Mutating a minibinder against an actinomycete NUDIX hydrolase

The target was a NUDIX hydrolase from Actinomycetes, with this sequence: MTPSPATPVIDTHVILRDGDKVLLSQRGGPYGYGRWHAPSGKLDAGEPLTNGAARELSEETGVEVDPEHLRLVHVVHHKQDAQTERIGLFFLATTWKGEPVNREPEKCLDLRWWSVHELPEDIIAYPEAGLLGYLKGGEQLTEHGWS

The starting design was this 79-residue minibinder: LEELAAELRRMSLEEQREFWRREFRRAIEKVAERRYGGPHPALEAKVLRGLDAMSDDDIDQMVMPEAEMQRNIDRMAEQ

In silico complex, binder last:
């Protein structure tokens, strides 16, 4: 039996940063209710990574960022289950247009700026690994869920 | 959970949504019985509306035991 190439789900996350604060979104649905994460979403077929990240940010928050101003700062290789892997690309944005507004009230309870020194305790584990990996500096890759 | 994940991977996304609707209806019924002594249509509507609003990516990521389903439903009931 010949092993097949990996076919991970690719998703993008945007760490929108204003000084020592980052923007987090609070989940409103029955999956992870009340827990926090960075604006994020699955990459569409045929879509460059930075375009995908900018698109998701705009759709969720109304914030507009030039894809050229997104800087890759961390990657998480996430083993979701025995059959599913994810590659999470975490981009930093420090320049943008507009003010964040909750554009998806059926999915999102709150958008809030959090001090990087006082992050909420209930961040979803997978995006938390990417955010903390960025904040700690050094290694730019986290292998999450592999043991 | 690995058995559940494997079963979900064999389903189309539409089948997964139908599966979760059934599972959440059952979990809602148990929570409603515990909290209110019987059916609670407003809680059911709120939870199912939230479930139906989930993105395809969220559905694709969801592997959840019943205890966790009930905890999420309880949190939604508190709001």
């Amino acid at each position: 039996m010949t092993p097949s190439p990996a076919t991970p789900v690719i998703d993008t996350h945007v760490i929108l940063r204003d000084g020592d604060k980052v923007l987090l979104s609070q989940r409103g649905g029955p999956y992870g209710y009340g827990r926090w994460h960075a604006p994020s979403g699955k990459l569409d077929a045929g879509e460059p990574l930075t375009n995908g990240a900018a698109r998701e940010l705009s759709e969720e928050t109304g914030v507009e960022v030039d894809p050229e101003h997104l800087r890759l700062v961390h990657v998480v290789h996430h083993k979701q289950d025995a059959q599913t892997e994810r590659i999470g690309l975490f981009f930093l944005a420090t320049t943008w247009k507009g003010e964040p507004v909750n554009r998806e009230p059926e999915k999102c309870l709150d958008l809030r700026w959090w001090s990087v020194h006082e992050l909420p305790e209930d961040i979803i584990a997978y995006p938390e690994a990417g955010l903390l990996g960025y904040l700690k500096g050094g290694e730019q890759l986290t292998e999450h869920g592999w043991s | 959970l690995e058995e559940l994940a494997a079963e979900l991977r064999r389903m189309s996304l539409e089948e997964q949504r139908e599966f979760w609707r059934r599972e959440f209806r059952r979990a809602i019924e148990k929570v409603a019985e515990r909290r209110y002594g019987g059916p609670h249509p407003a809680l059911e509507a709120k939870v199912l509306r939230g479930l139906d609003a989930m993105s395809d990516d969220d559905i694709d990521q969801m592997v959840m035991p019943e205890a966790e389903m009930q905890r999420n439903i309880d949190r939604m009931a508190e709001q």

All structures and binding effects described here were predicted by computation, and none was measured in a laboratory.

We began with a mutant carrying E2F and D57E. The binder's E2, in helix 1, had hydrogen-bonded to the backbone of target A82. Its D57, in helix 4, had rested against target K42 and formed a salt bridge with R86, but lay close to the similarly charged D11. The predicted effect was negative. F2 only grazed A82, while E57 kept K42, lost the salt bridge and came near another target acid, E56. Either lost polar contact could have been responsible.

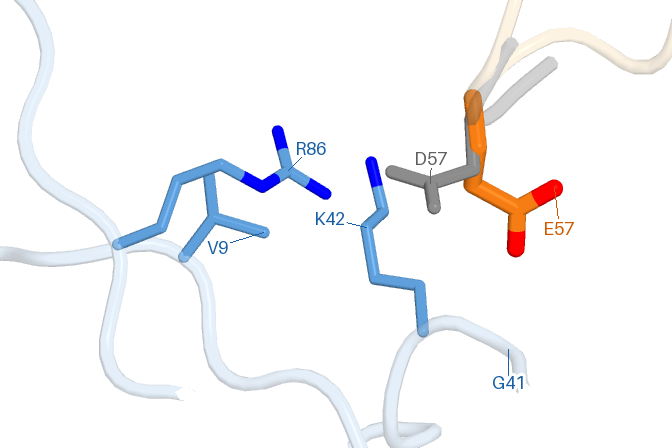
D57E beside target V9, G41, K42 and R86, with the old side chain in gray, the new one in orange and target residues in blue. Dashes in these pictures mark polar contacts in a single prediction; some don't hold up in repeat predictions, and the text doesn't count them.

The next mutant, D57Y, replaced that same aspartate, with its bridge to R86 and its awkward neighbor D11. It was predicted to bind better. The tyrosine lay against target D11, S40, G41, K42 and Y126 and hydrogen-bonded to H13, while the binder's D60 gained a salt bridge with K42. A large, neutral ring probably filled this site more fully and relieved the repulsion, outweighing the lost bridge. This mutant became the parent sequence.

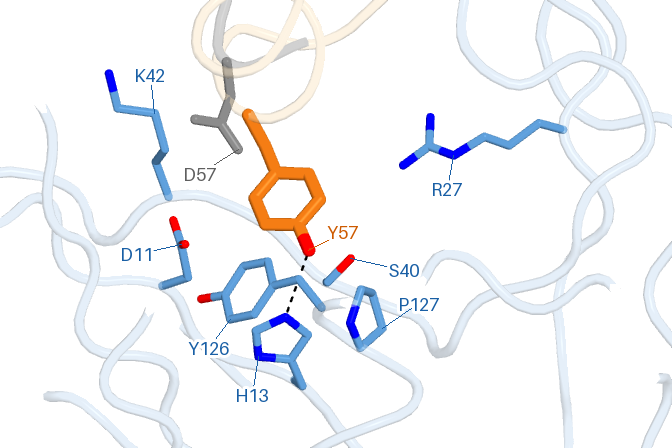
D57Y among target D11, H13, S40, K42 and Y126.

Then came L51K with M76Y. The binder's L51, in helix 3, had touched target P30, and M76, in helix 5, had covered G29, P30 and Y33. Predicted affinity was much lower. No reliable bound arrangement emerged, so there were no new contacts to inspect. A charge beside the proline or a rigid ring replacing flexible methionine could each have disturbed the fit around this target loop.

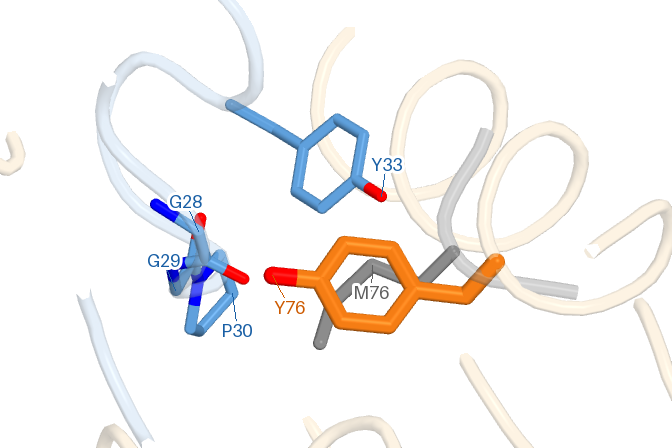
M76Y overlaid on the parent's pose, near target G29, P30 and Y33.

A6R changed a helix 1 alanine that had only brushed target Q83. This mutation was predicted to be severely damaging, and the binder could not be placed with confidence. So slight an original contact did not explain the result, although a long, charged side chain may have been hard to accommodate there.

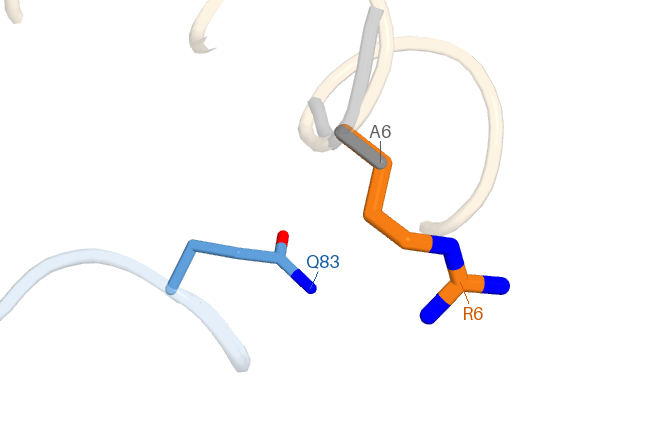
A6R overlaid on the parent's pose, next to target Q83.

At the binder's C-terminal end, Q79M replaced a glutamine in marginal contact with target Y33. It was predicted to be tolerated, with essentially no change in binding. The methionine settled against the tyrosine, but a contact at a presumably mobile chain end seemed to add little. The parent sequence kept Q79.

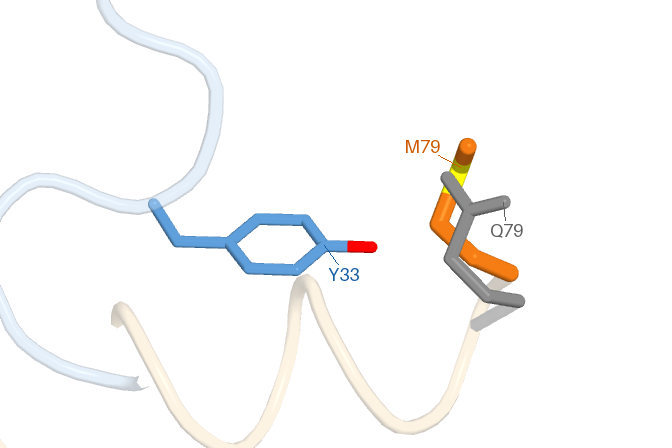
Q79M beside target Y33.

We next looked at G50A with M62Q. The binder's G50, in helix 3, had skimmed target G29, P30 and E106, while M62, in the loop after helix 4, had leaned on Y31. The pair was predicted to impair binding greatly. A50 made the same faint contacts as glycine, but Q62 left Y31 and merely grazed Q80. The binder's D58 also lost Y31, and its A5 and A53 lost their contacts. Removing nonpolar cover from Y31 was a plausible cause, though the alanine could have contributed.

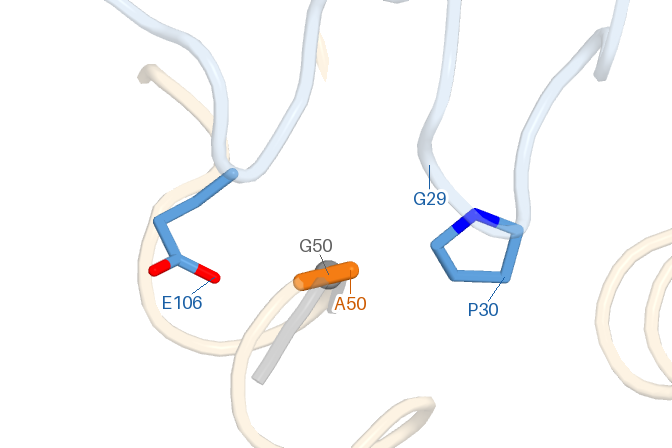
G50A near target G29, P30 and E106.

Another mutant combined D58F and N72Y. In helix 4, D58 had formed a salt bridge with target R27 and touched Y31. In helix 5, N72 had hydrogen-bonded to the backbone of target P30 and rested against P30 and Y33. The predicted effect was strongly negative, with no dependable model of the complex. Both mutations put bulky rings where small polar groups had specific partners, and either might have been enough.

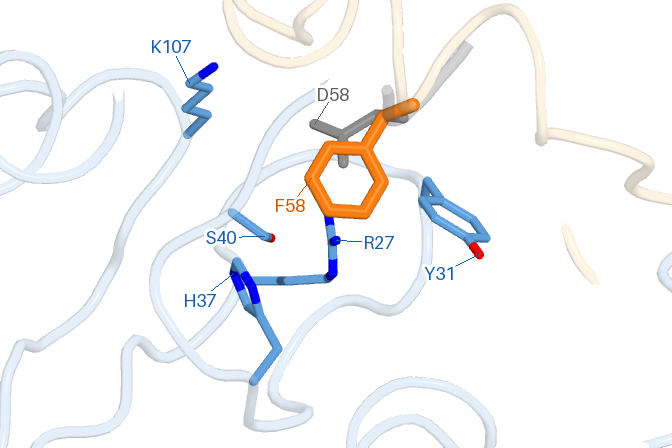
D58F overlaid on the parent's pose, with target R27, Y31, H37, S40 and K107.

A53E was paired with Y57H. The binder's A53, in helix 3, had sat against target E106 and K107, and Y57 had occupied the site between D11, H13, K42 and Y126. This mutant was predicted to bind far worse. H57 hydrogen-bonded to D11 and retained S40, G41 and K42, but no longer reached H13 or Y126. E53 kept only E106. The smaller ring may have underfilled the site, and an acid beside E106 may have added to the cost.

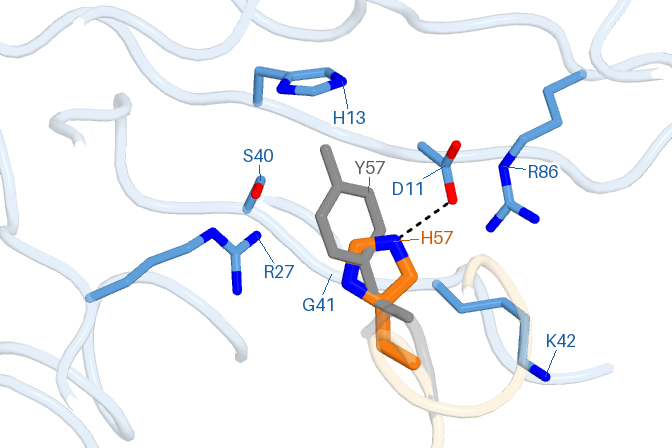
Y57H among target D11, H13, S40, G41 and K42.

A53K and M62I followed, again replacing the alanine beside target E106 and K107 and the methionine on Y31. Predicted affinity was far lower, and the binder's position was left uncertain. Lysine might have paired with E106, but it also brought bulk and a positive charge toward K107. Isoleucine, though nonpolar, branches near the backbone and may have lacked methionine's reach. Their effects could not be separated.

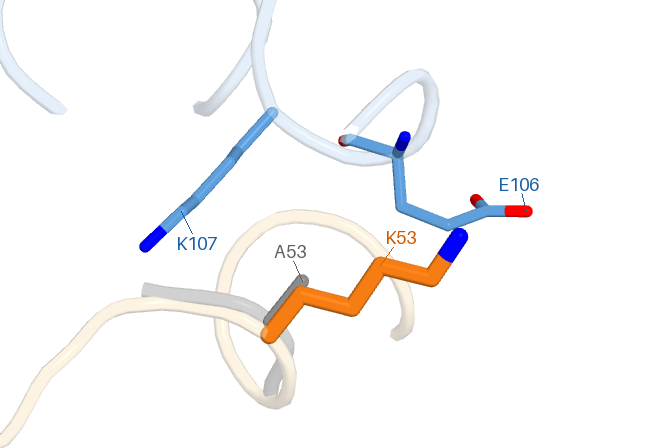
A53K overlaid on the parent's pose, beside target E106 and K107.

R9L and R49Q exchanged two arginines. In the parent sequence, R9 of helix 1 had formed a salt bridge with target D81 and touched Q83, while R49 of helix 3 had bridged to E106. Together they were predicted to impair binding. L9 kept only Q83, Q49 had no lasting contact with the target, and the binder's Y57 lost touch with Y126. Both salt bridges were gone, but this mutant alone could not tell us which mattered.

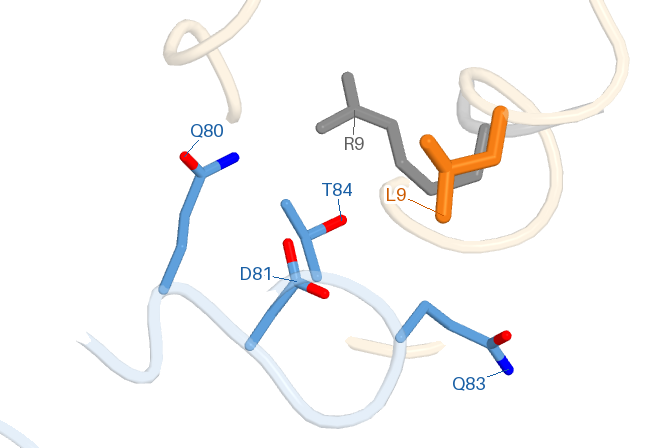
R9L near target Q80, D81, Q83 and T84.

We then turned to F24Y with L51E. The binder's F24, in helix 2, and L51, in helix 3, had both pressed against target P30. The mutant was predicted to bind much worse and yielded no trustworthy complex. Burying a hydroxyl or a carboxylate is costly without a polar partner, and a proline ring offers none. That may have spoiled the contact or the binder's own packing.

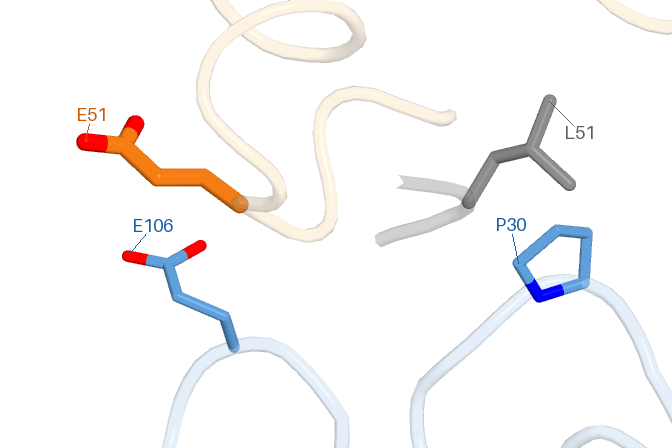
L51E overlaid on the parent's pose, near target P30 and E106.

The next pair was M54G and Y57F. M54, in the binder's loop between helices 3 and 4, had lain over target P30 and Y31. Y57 had filled the site by K42 and Y126 and hydrogen-bonded to H13. These mutations were predicted to be highly damaging, and no binding mode could be trusted. Glycine removed a nonpolar side chain and probably loosened the loop, while phenylalanine lacked tyrosine's hydrogen-bonding hydroxyl. We could not assign the loss to either alone.

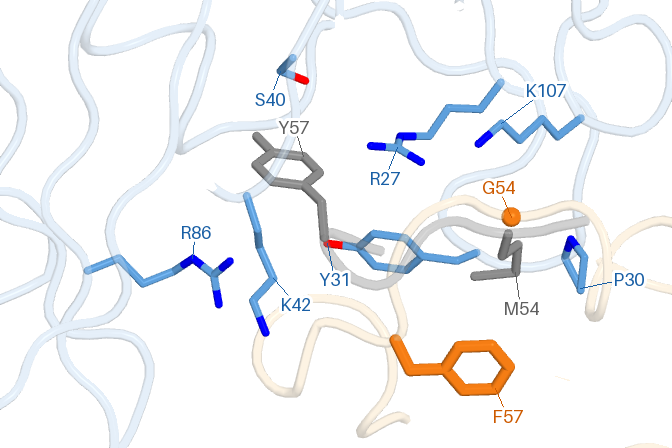
Y57F and M54G overlaid on the parent's pose, with target R27, P30, Y31, S40 and K42.

G50R, on its own, replaced the glycine that had lightly touched target G29, P30 and E106. Its predicted effect was strongly negative, leaving the docked position unresolved. A salt bridge to E106 was conceivable, but glycine probably allowed helix 3 to approach the target loop too closely for an arginine to fit.

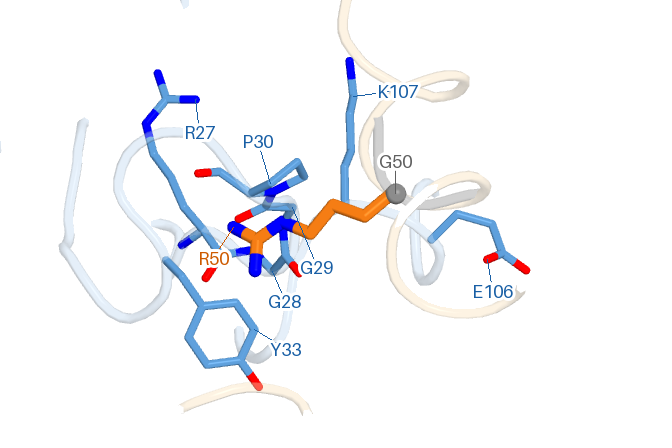
G50R overlaid on the parent's pose, near target R27, G29, P30, Y33 and E106.

Back in helix 1 came E2A with R9V. By now the binder's E2 only grazed target D81 and A82, while R9 bridged to D81 and touched Q83. The combination was predicted to be advantageous. A2 made no persistent contact and V9 kept only Q83, but the binder's A6 now rested on Q83, and N72 gained hydrogen bonds to the backbone of target G32 and Y33. D58 lost its contact with Y31. Shorter side chains may have let the binder seat differently, though the contacts did not clearly explain the gain or credit either mutation. The bridge to D81 appeared dispensable. This mutant became the parent sequence, retaining Y57.

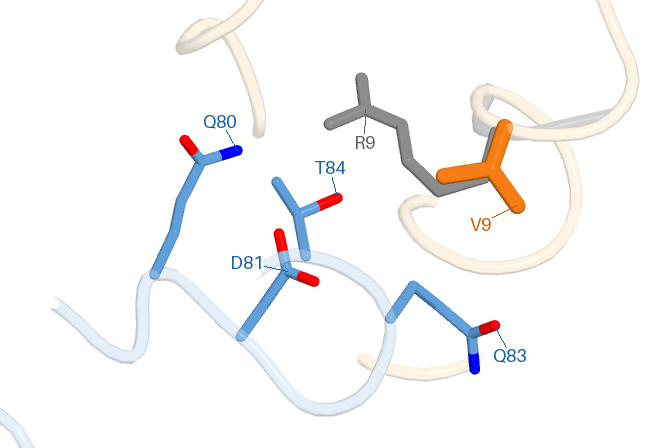
R9V near target Q80, D81, Q83 and T84.

R49F then replaced the helix 3 arginine that formed a salt bridge with target E106. Predicted affinity was lower. The phenylalanine still touched E106 but could not complement its charge, and the binder's R75 came close to the target's likewise positive R35. Losing the bridge was the likeliest cause, in keeping with the earlier mutant containing R49Q.

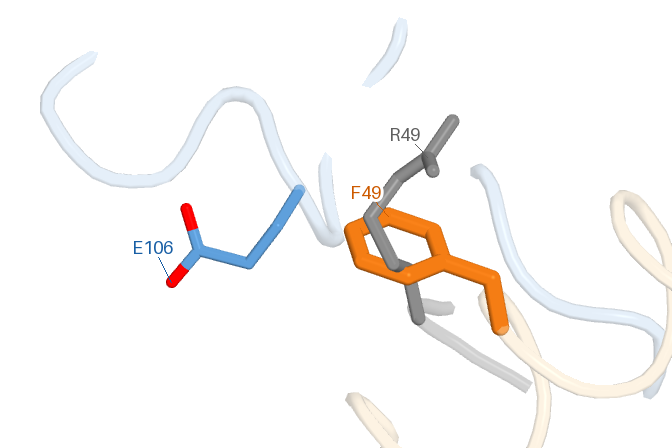
R49F beside target E106.

R49K changed that same arginine, the partner of target E106. Predicted binding was about unchanged. The lysine lay against E106 and preserved the salt bridge, suggesting that positive charge mattered more here than the exact side chain. The parent sequence kept R49.

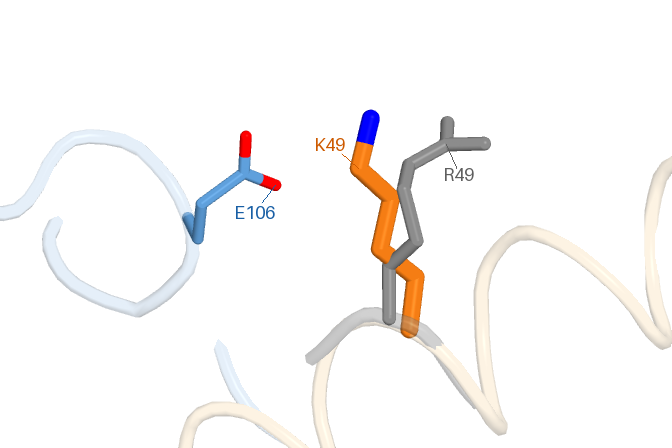
R49K beside target E106.

The best design overall carried E2A, R9V and D57Y. It was predicted to bind far better than the starting design, with a confidently modelled interface, and had this sequence: LAELAAELVRMSLEEQREFWRREFRRAIEKVAERRYGGPHPALEAKVLRGLDAMSDYDIDQMVMPEAEMQRNIDRMAEQ

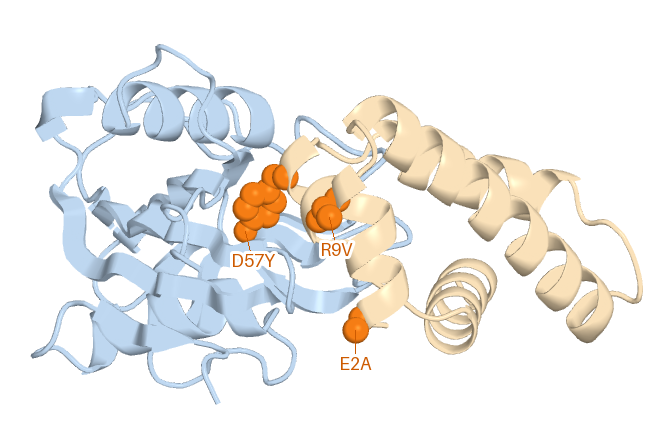
The final complex, with the target in pale blue, the binder in pale orange and side chains that differ from the start as orange spheres.

So what did this target want? The predictions favored tyrosine at binder position 57, a neutral ring that reached target Y126 and hydrogen-bonded to H13. It was the only improvement traced to a single mutation. They also favored keeping nonpolar side chains around target P30 and Y31, supplied by binder F24, L51, M54, M62 and M76, with N72 and R75 hydrogen-bonding to that loop's backbone. Mutations in this nonpolar group came only in pairs, so the evidence applied more to the patch than to any one residue.

Charges were favored where they had suitable partners: arginine or lysine at binder position 49 for target E106, and the retained D58 for R27 and D60 for K42 and R86, although D60 was never varied. Helix 1 fared best with alanine at positions 2 and 6 and valine at 9. The predictions argued against arginine at 6 or 50 and against losing the positive charge at 49. Less directly, they argued against an acid at 57, a charge at 53, bulky rings at 58 and 72, and polar replacements in the nonpolar cover over P30 and Y31.